The target is a lumazine-binding protein from Phyllobacteriaceae.

Target sequence: MTSDIAEVESAVWAYLNALHDGDVAGLARVFAPTSALYASAEGAATALAIEPWLDRVRNRKSARDSGYDARNQIHSIEVVGDMAMAKVSSVFPPKQFTDFLSLVRTNEGWRIAAKTYHAEDVPERHP

Starting minibinder sequence: MPRPRRVRTARIHRSASGDYYVYVFEYREDQIISLAPEQLPARDEAEAERLARRLLREGEGAEEVSLRIYDRRGRLVRS

Co-folded model of the target and the binder:
Amino acid sequence: MTSDIAEVESAVWAYLNALHDGDVAGLARVFAPTSALYASAEGAATALAIEPWLDRVRNRKSARDSGYDARNQIHSIEVVGDMAMAKVSSVFPPKQFTDFLSLVRTNEGWRIAAKTYHAEDVPERHP
Amino acid sequence: MPRPRRVRTARIHRSASGDYYVYVFEYREDQIISLAPEQLPARDEAEAERLARRLLREGEGAEEVSLRIYDRRGRLVRS
Repeated sequence: MTSDIAEVESAVWAYLNALHDGDVAGLARVFAPTSALYASAEGAATALAIEPWLDRVRNRKSARDSGYDARNQIHSIEVVGDMAMAKVSSVFPPKQFTDFLSLVRTNEGWRIAAKTYHAEDVPERHP
Repeated sequence: MPRPRRVRTARIHRSASGDYYVYVFEYREDQIISLAPEQLPARDEAEAERLARRLLREGEGAEEVSLRIYDRRGRLVRS
């Protein structure tokens, strides 16, 4: 049986790849149906349920189709029992996103239960 | 008793623009940690491989190392 850390890493890469590609079906598979996306906007905590978010992805031109390189990065993954946390980043110009993903083990595999994210302008230079 | 293994893997991804990006990870028992907190660009594959191998070696105590090269779609093409 594949180790939990390997399975979580695979789920996180699947998320990053599906996000870049605008692959709605792929995103739907890696998120739990009860999941949501959270951020801070104008001093308030915001929440976007998974289904409305998938609609937004479906109705936009993906980063891949826009001609951008996949600039994804996994910064860290930690597993504790049937829960995991991942820090990742991705780029969709003019924005770069940092996500904290909370994942849980389910009978169908590891799934993202929550995404908390921060968006910022893409740096103009590469260090 | 067996000890947790520390494994390092460098990944090289070729971009659509023709640049190469190098990532270096260390695998611990229940963790993956990036050893390069930001993307490390290289102009060609030979430069990317030299950078990756250097970063893999800088971390003393790693028990295994590997190098993996991915195309722009995330598919493994060489290891």

Every binding outcome and structure here comes from a computed prediction, not a measurement.

Q: Are the binder mutations R11→I, S15→R and Y27→H predicted to weaken the interaction with the target?

A: Yes, the predicted interaction weakens, so the starting design remains the parent sequence, on which the next mutant is built. The first strand loses one positive charge and gains another, and the second gets a smaller ring. Neither design docks reliably, so contacts cannot explain the result.

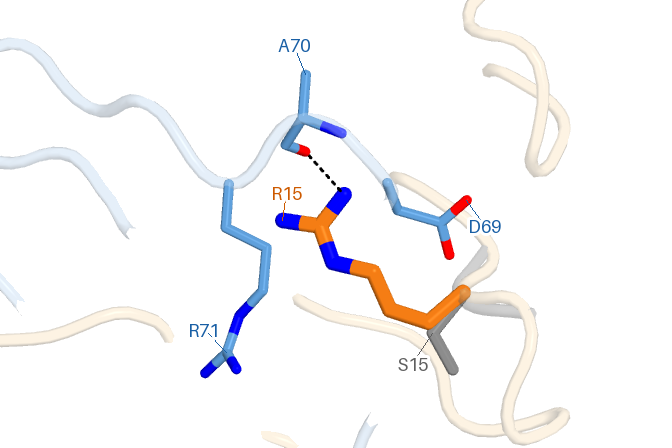
S15→R near target D69, A70 and R71, with the old side chain gray, the new one orange and target residues blue. Each close-up shows one of several predicted models, with close polar atoms joined by dashes; the description keeps to bonds found in a majority of the models.

Q: Can you tell me whether Y23→L with Q31→G improves or worsens predicted binding?

A: It worsens it, and the pair is dropped. The binder's second strand loses an aromatic ring, and its third takes a glycine, which generally destabilizes strands. Where either design sits on the target is uncertain.

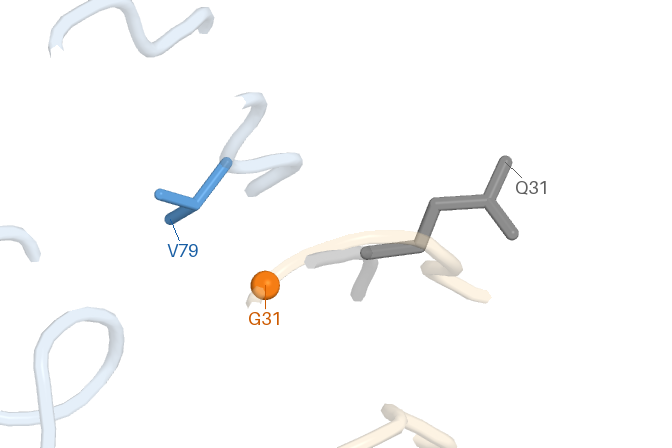
Q31→G, shown with target V79.

Q: Is the D30→L, P37→S mutant predicted to strengthen or weaken binding?

A: It is predicted to weaken it, so the parent sequence stays. In the binder's loops, an acid becomes hydrophobic and a rigid proline becomes a flexible serine. There are no dependable contacts to show which change matters.

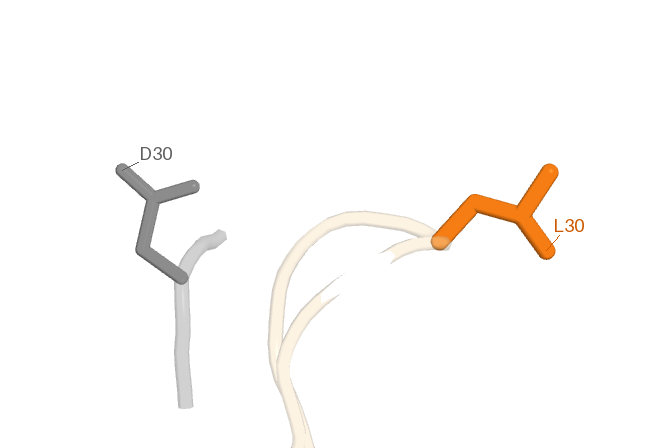
D30→L, with no target residue near enough to draw.

Q: Do R11→Q and S34→I weaken the modelled interaction?

A: Yes, they weaken it, and neither is kept. The binder's first strand loses a charge, while its third trades a small hydroxyl for a branched hydrocarbon. The binding geometry remains unresolved, and so does the cause.

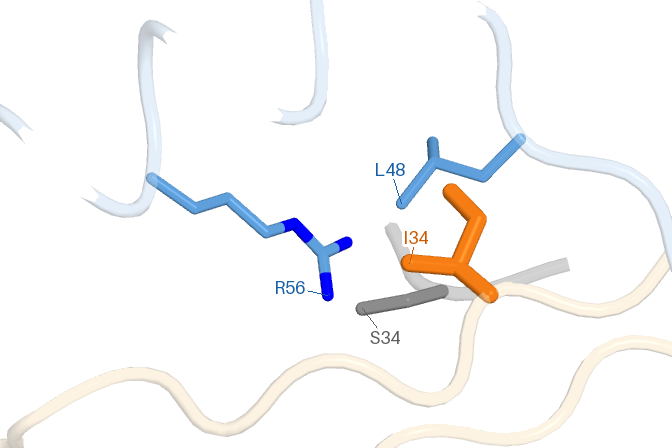
S34→I, shown with target L48 and R56.

Q: Does F25→I with E38→L improve or worsen computed binding?

A: It worsens it, leaving the parent sequence unchanged. Binder position 25, in the second strand, stays hydrophobic but loses its ring, and loop position 38 loses its charge. Neither design is placed well enough to trace the loss to a contact.

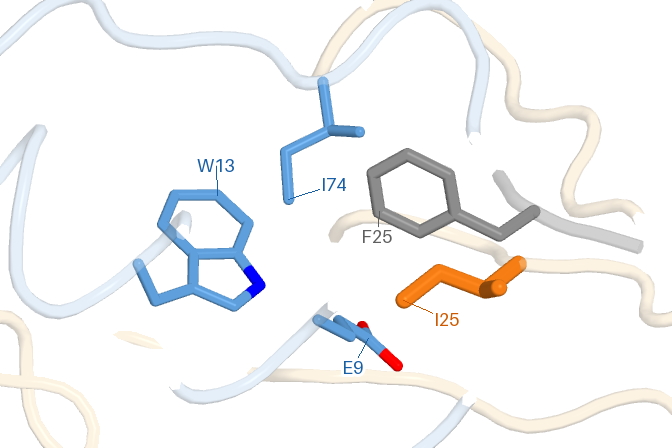
F25→I, shown with target E9, W13 and I74.

Q: Is the F25→R, E38→D, Q39→M mutant expected to bind more strongly or more weakly?

A: More weakly, by prediction, and it is discarded. A charge replaces the binder's strand phenylalanine, a loop acid shortens, and its neighbor turns nonpolar. The docking is again too uncertain to supply a reason.

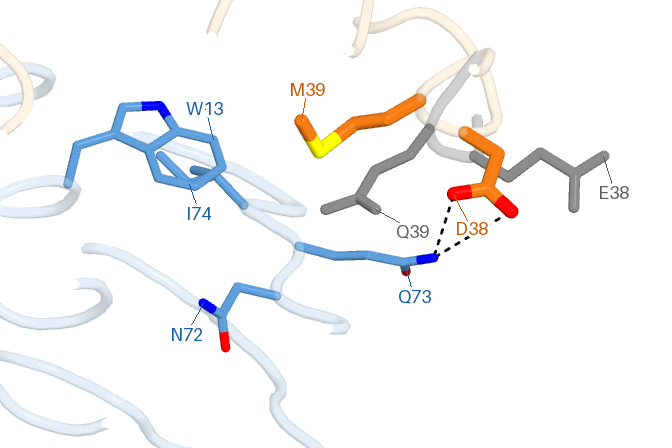
Q39→M and E38→D, shown with target W13, N72, Q73 and I74.

Q: Do R11→Q, S34→P and R73→E weaken the predicted interaction?

A: Yes, they weaken it, so the parent sequence stands. The binder loses arginines from its first strand and a loop, and proline removes a backbone hydrogen-bond donor from its third strand. Any of these could matter, but no trustworthy complex is available to decide.

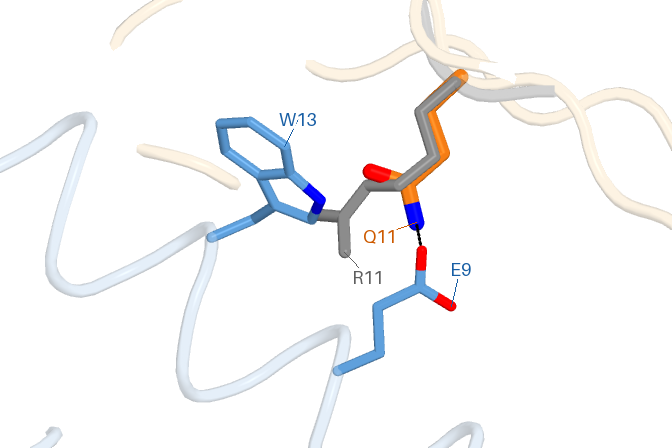
R11→Q, shown with target E9 and W13.

Q: Can you tell me whether Y23→Q with E29→W improves or worsens modelled binding?

A: Neither; the prediction looks neutral, and the pair is not carried forward. Removing an aromatic side chain from the binder's second strand and adding one to a loop still leaves it without a settled position on the target.

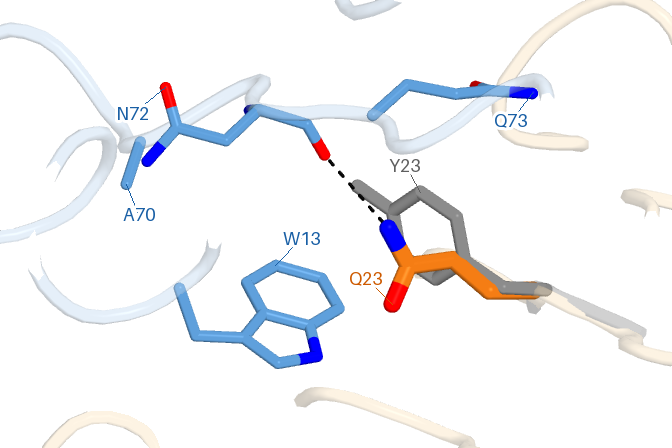
Y23→Q, shown with target W13, A70, N72 and Q73.

Q: Is the R11→L, L40→W mutant predicted to strengthen or weaken binding?

A: It is predicted to weaken it and is set aside. The binder's first strand becomes more hydrophobic and its fourth gains bulk, with no reliable contacts to interpret. Every mutant replacing binder R11 so far has fared worse, though none changes it alone.

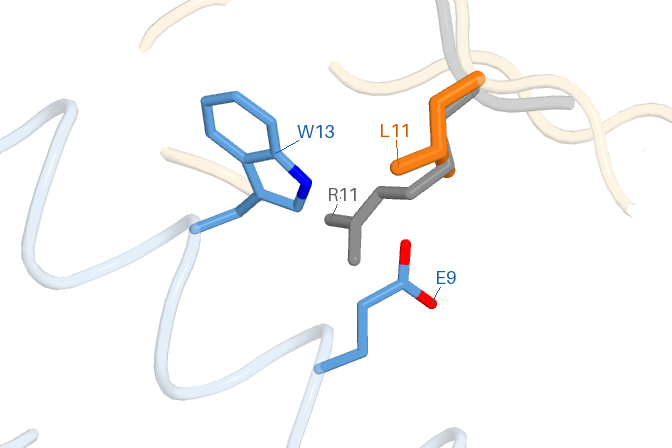
R11→L, shown with target E9 and W13.

Q: Do I32→T and E58→D weaken the computed interaction?

A: Yes, they weaken it, and both are dropped. Threonine keeps isoleucine's branching in the binder's third strand but is more polar, and aspartate generally suits a helix, where position 58 lies, less well than glutamate. With both placements uncertain, these are only possible causes.

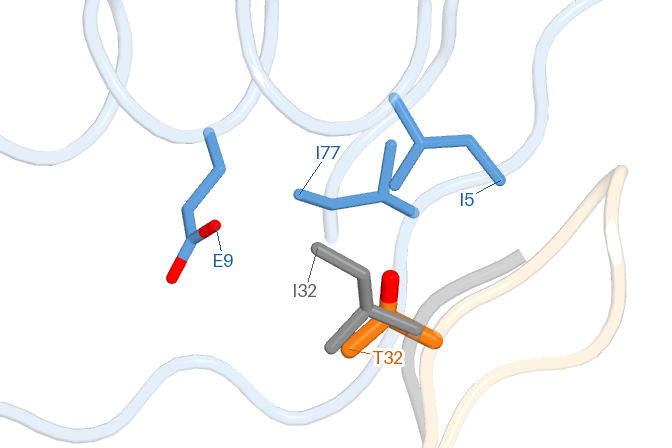
I32→T, shown with target I5, E9 and I77.

Q: Can you tell me whether H13→Q, R73→Y and G74→A together improve or worsen predicted binding?

A: They improve it greatly, and this mutant becomes the parent sequence. The binder now has a well-defined place on the target. Its Q13, in the first strand, hydrogen-bonds to the backbone of target A70. In a binder loop, Y73 rests against target R64, while A74 just grazes target N17 and A70.

Tyrosine offers a flat, uncharged surface to target R64, which the former arginine might have repelled. Glutamine's flexible amide is likewise a good partner for exposed backbone. Since the mutations arrive together, none can take the credit alone.

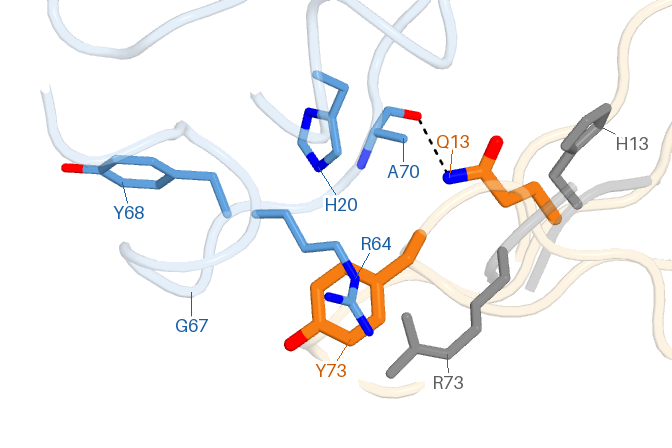
R73→Y and H13→Q, shown with target H20, R64, G67, Y68 and A70.

Q: Is the Y27→K, I32→S mutant predicted to strengthen or weaken binding?

A: It is predicted to weaken it sharply and is rejected. In the parent sequence, Y27 in the second strand lies against target E9 and hydrogen-bonds to it. Binder I32 nestles against target I5, E9 and I77, and pairs its backbone with that of I77.

The mutant no longer docks reliably. Serine is probably too small and polar for this partly hydrophobic patch, and lysine, although opposite in charge to target E9, lacks tyrosine's broad ring. Either mutation or both could be responsible.

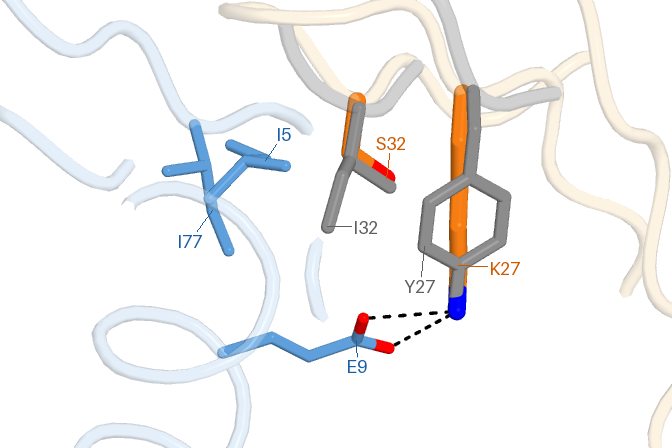
I32→S and Y27→K, shown with target I5, E9 and I77.

Q: Do Y23→W, F25→E and P37→E weaken the modelled interaction?

A: Yes, they weaken it severely, and the parent sequence is retained. Beforehand, the binder's second strand sets Y23 against target Q73 and F25 against target W13 and I74, while its loop residue P37 only brushes target Q73. Afterward the binder has no clear placement. A charge facing the target's nonpolar W13 and I74 is a plausible cause, but the bulkier tryptophan and the lost proline may contribute.

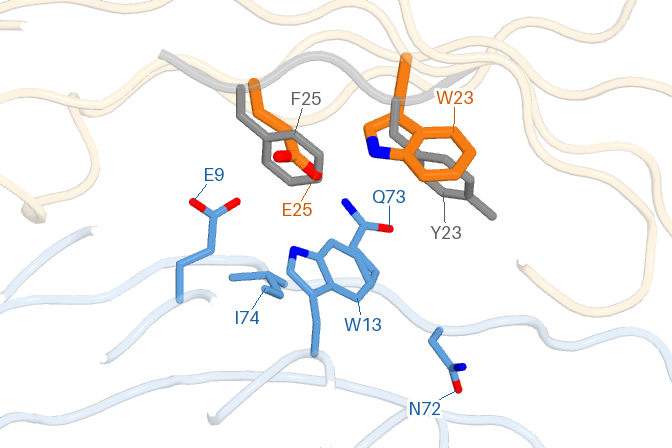
F25→E and Y23→W, shown with target E9, W13, N72, Q73 and I74.

Q: Does E29→G with Q39→E improve or worsen predicted binding?

A: It improves it, and both loop mutations join the parent sequence. Binder Q39 hardly reaches target R71, whereas E39 forms a salt bridge with it and also leans on target Q73. Binder position 29 has only a glancing contact with target I5 before and after, and binder Q31 loses its hydrogen bond to target E78. The new charge pair is the likeliest source of the gain, although it is not tested separately.

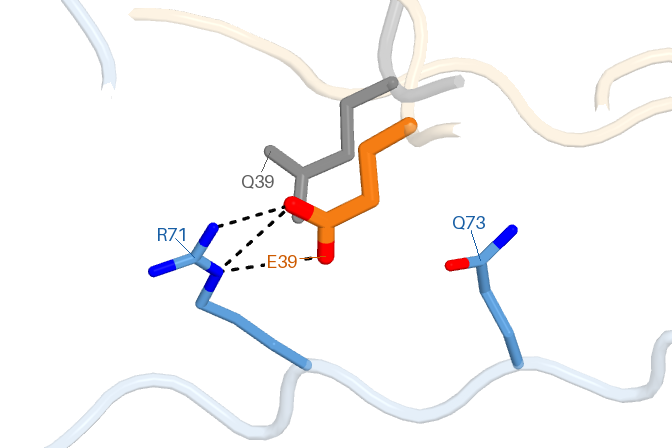
Q39→E, shown with target R71 and Q73.

Q: Is the V24→P, A36→S mutant predicted to strengthen or weaken binding?

A: It is predicted to strengthen it, and it becomes the parent sequence. Binder loop residue A36 only skims target Q73, whereas S36 makes a backbone hydrogen bond to it. Position 24, in the binder's second strand, has no lasting target contact as either valine or proline.

Elsewhere, binder Y21 gains packing and a hydrogen bond with target D69, and binder S34 gains a hydrogen bond to target Q73. Binder F25 comes away from target W13 and I74. This suggests a shift in how the sheet sits, perhaps involving the proline, a residue that usually disrupts strands. The two mutations' effects cannot be separated.

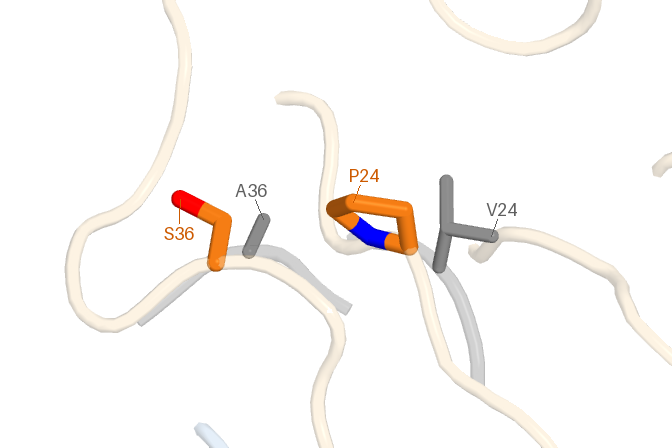
A36→S and V24→P, with no target residue near enough to draw.

Q: Do Y21→E and I32→L weaken the computed interaction?

A: Yes, they weaken it, and neither is kept. Binder Y21, in the second strand, hydrogen-bonds to target D69 and lies across D69 and R71. E21 holds no steady contact, possibly because it is shorter and is repelled by D69.

Binder L32 keeps the backbone bond to target I77 and the packing on target I5 and E9, but no longer packs against I77. The salt bridge from binder R75 to target D21 also disappears. New packing of binder F25 on target I74 and binder Y27 on target I5 apparently does not compensate.

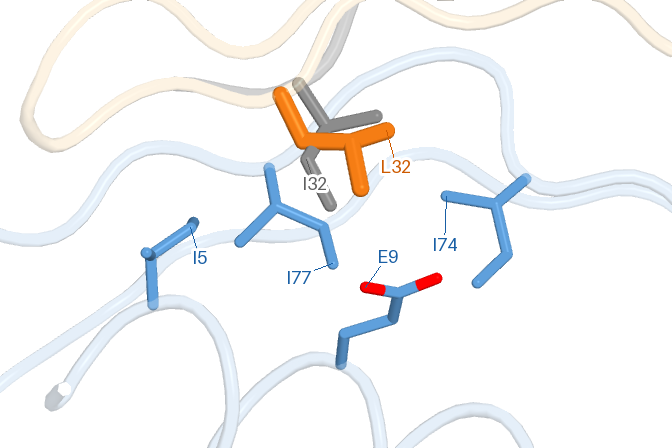
I32→L, shown with target I5, E9, I74 and I77.

Q: Can you tell me whether Q31→R with I32→L improves or worsens predicted binding?

A: It worsens it greatly, so the parent sequence stays. In the binder's third strand, R31 still touches target E78 but loses glutamine's hydrogen bond and forms no salt bridge, despite the opposite charges. Binder L32 keeps all of isoleucine's partners this time.

Further away, binder S34 and S36 lose their hydrogen bonds to target Q73, and binder R75 loses its salt bridge to target D21. The strand may be seated differently. That bridge disappears in both I32→L mutants, which casts suspicion on leucine without isolating it.

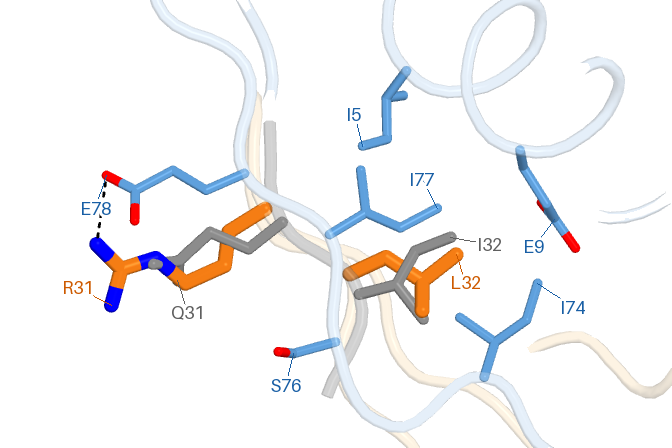
I32→L and Q31→R, shown with target I5, E9, I74, S76, I77 and E78.

The best design carries H13→Q, V24→P, E29→G, A36→S, Q39→E, R73→Y and G74→A. It has a confidently modelled interface and is predicted to bind far better than the start.

Final sequence: MPRPRRVRTARIQRSASGDYYVYPFEYRGDQIISLSPEELPARDEAEAERLARRLLREGEGAEEVSLRIYDRYARLVRS

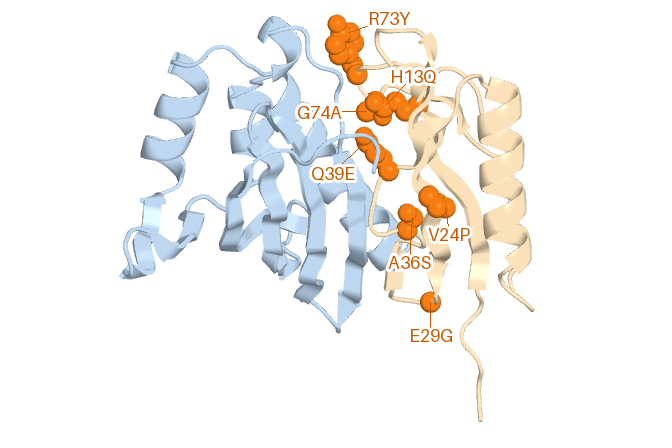
The whole final complex, with the target pale blue, the binder pale orange and side chains that differ from the start as orange spheres.

The predictions favor a binder that pairs edge to edge with a target strand, joining the backbones of binder D30, I32 and S34 to target V79, I77 and H75. Along this edge they favor isoleucine at 32 against target I5 and I77, glutamine at 31 for target E78, and tyrosine at 27 for target E9. Small polar residues at binder 34 and 36 accompany hydrogen bonds to target Q73, and binder R11 lays its long side chain on target W13.

Around the target loop from G67 to R71, the favored binder offers tyrosine at 21 and arginine at 72 to D69, an amide at 13 to the A70 backbone, and an acid at 39 to R71. An uncharged aromatic at binder 73 meets target R64, while binder R75 and D19 pair with target D21 and R125.

Because every mutant combines mutations, the cautions are inferences. The predictions argue against replacing binder I32, even with leucine, against charges at binder positions 21, 25, 27 and 31, and against assuming that an opposite charge will outdo a neutral side chain that already packs and hydrogen-bonds.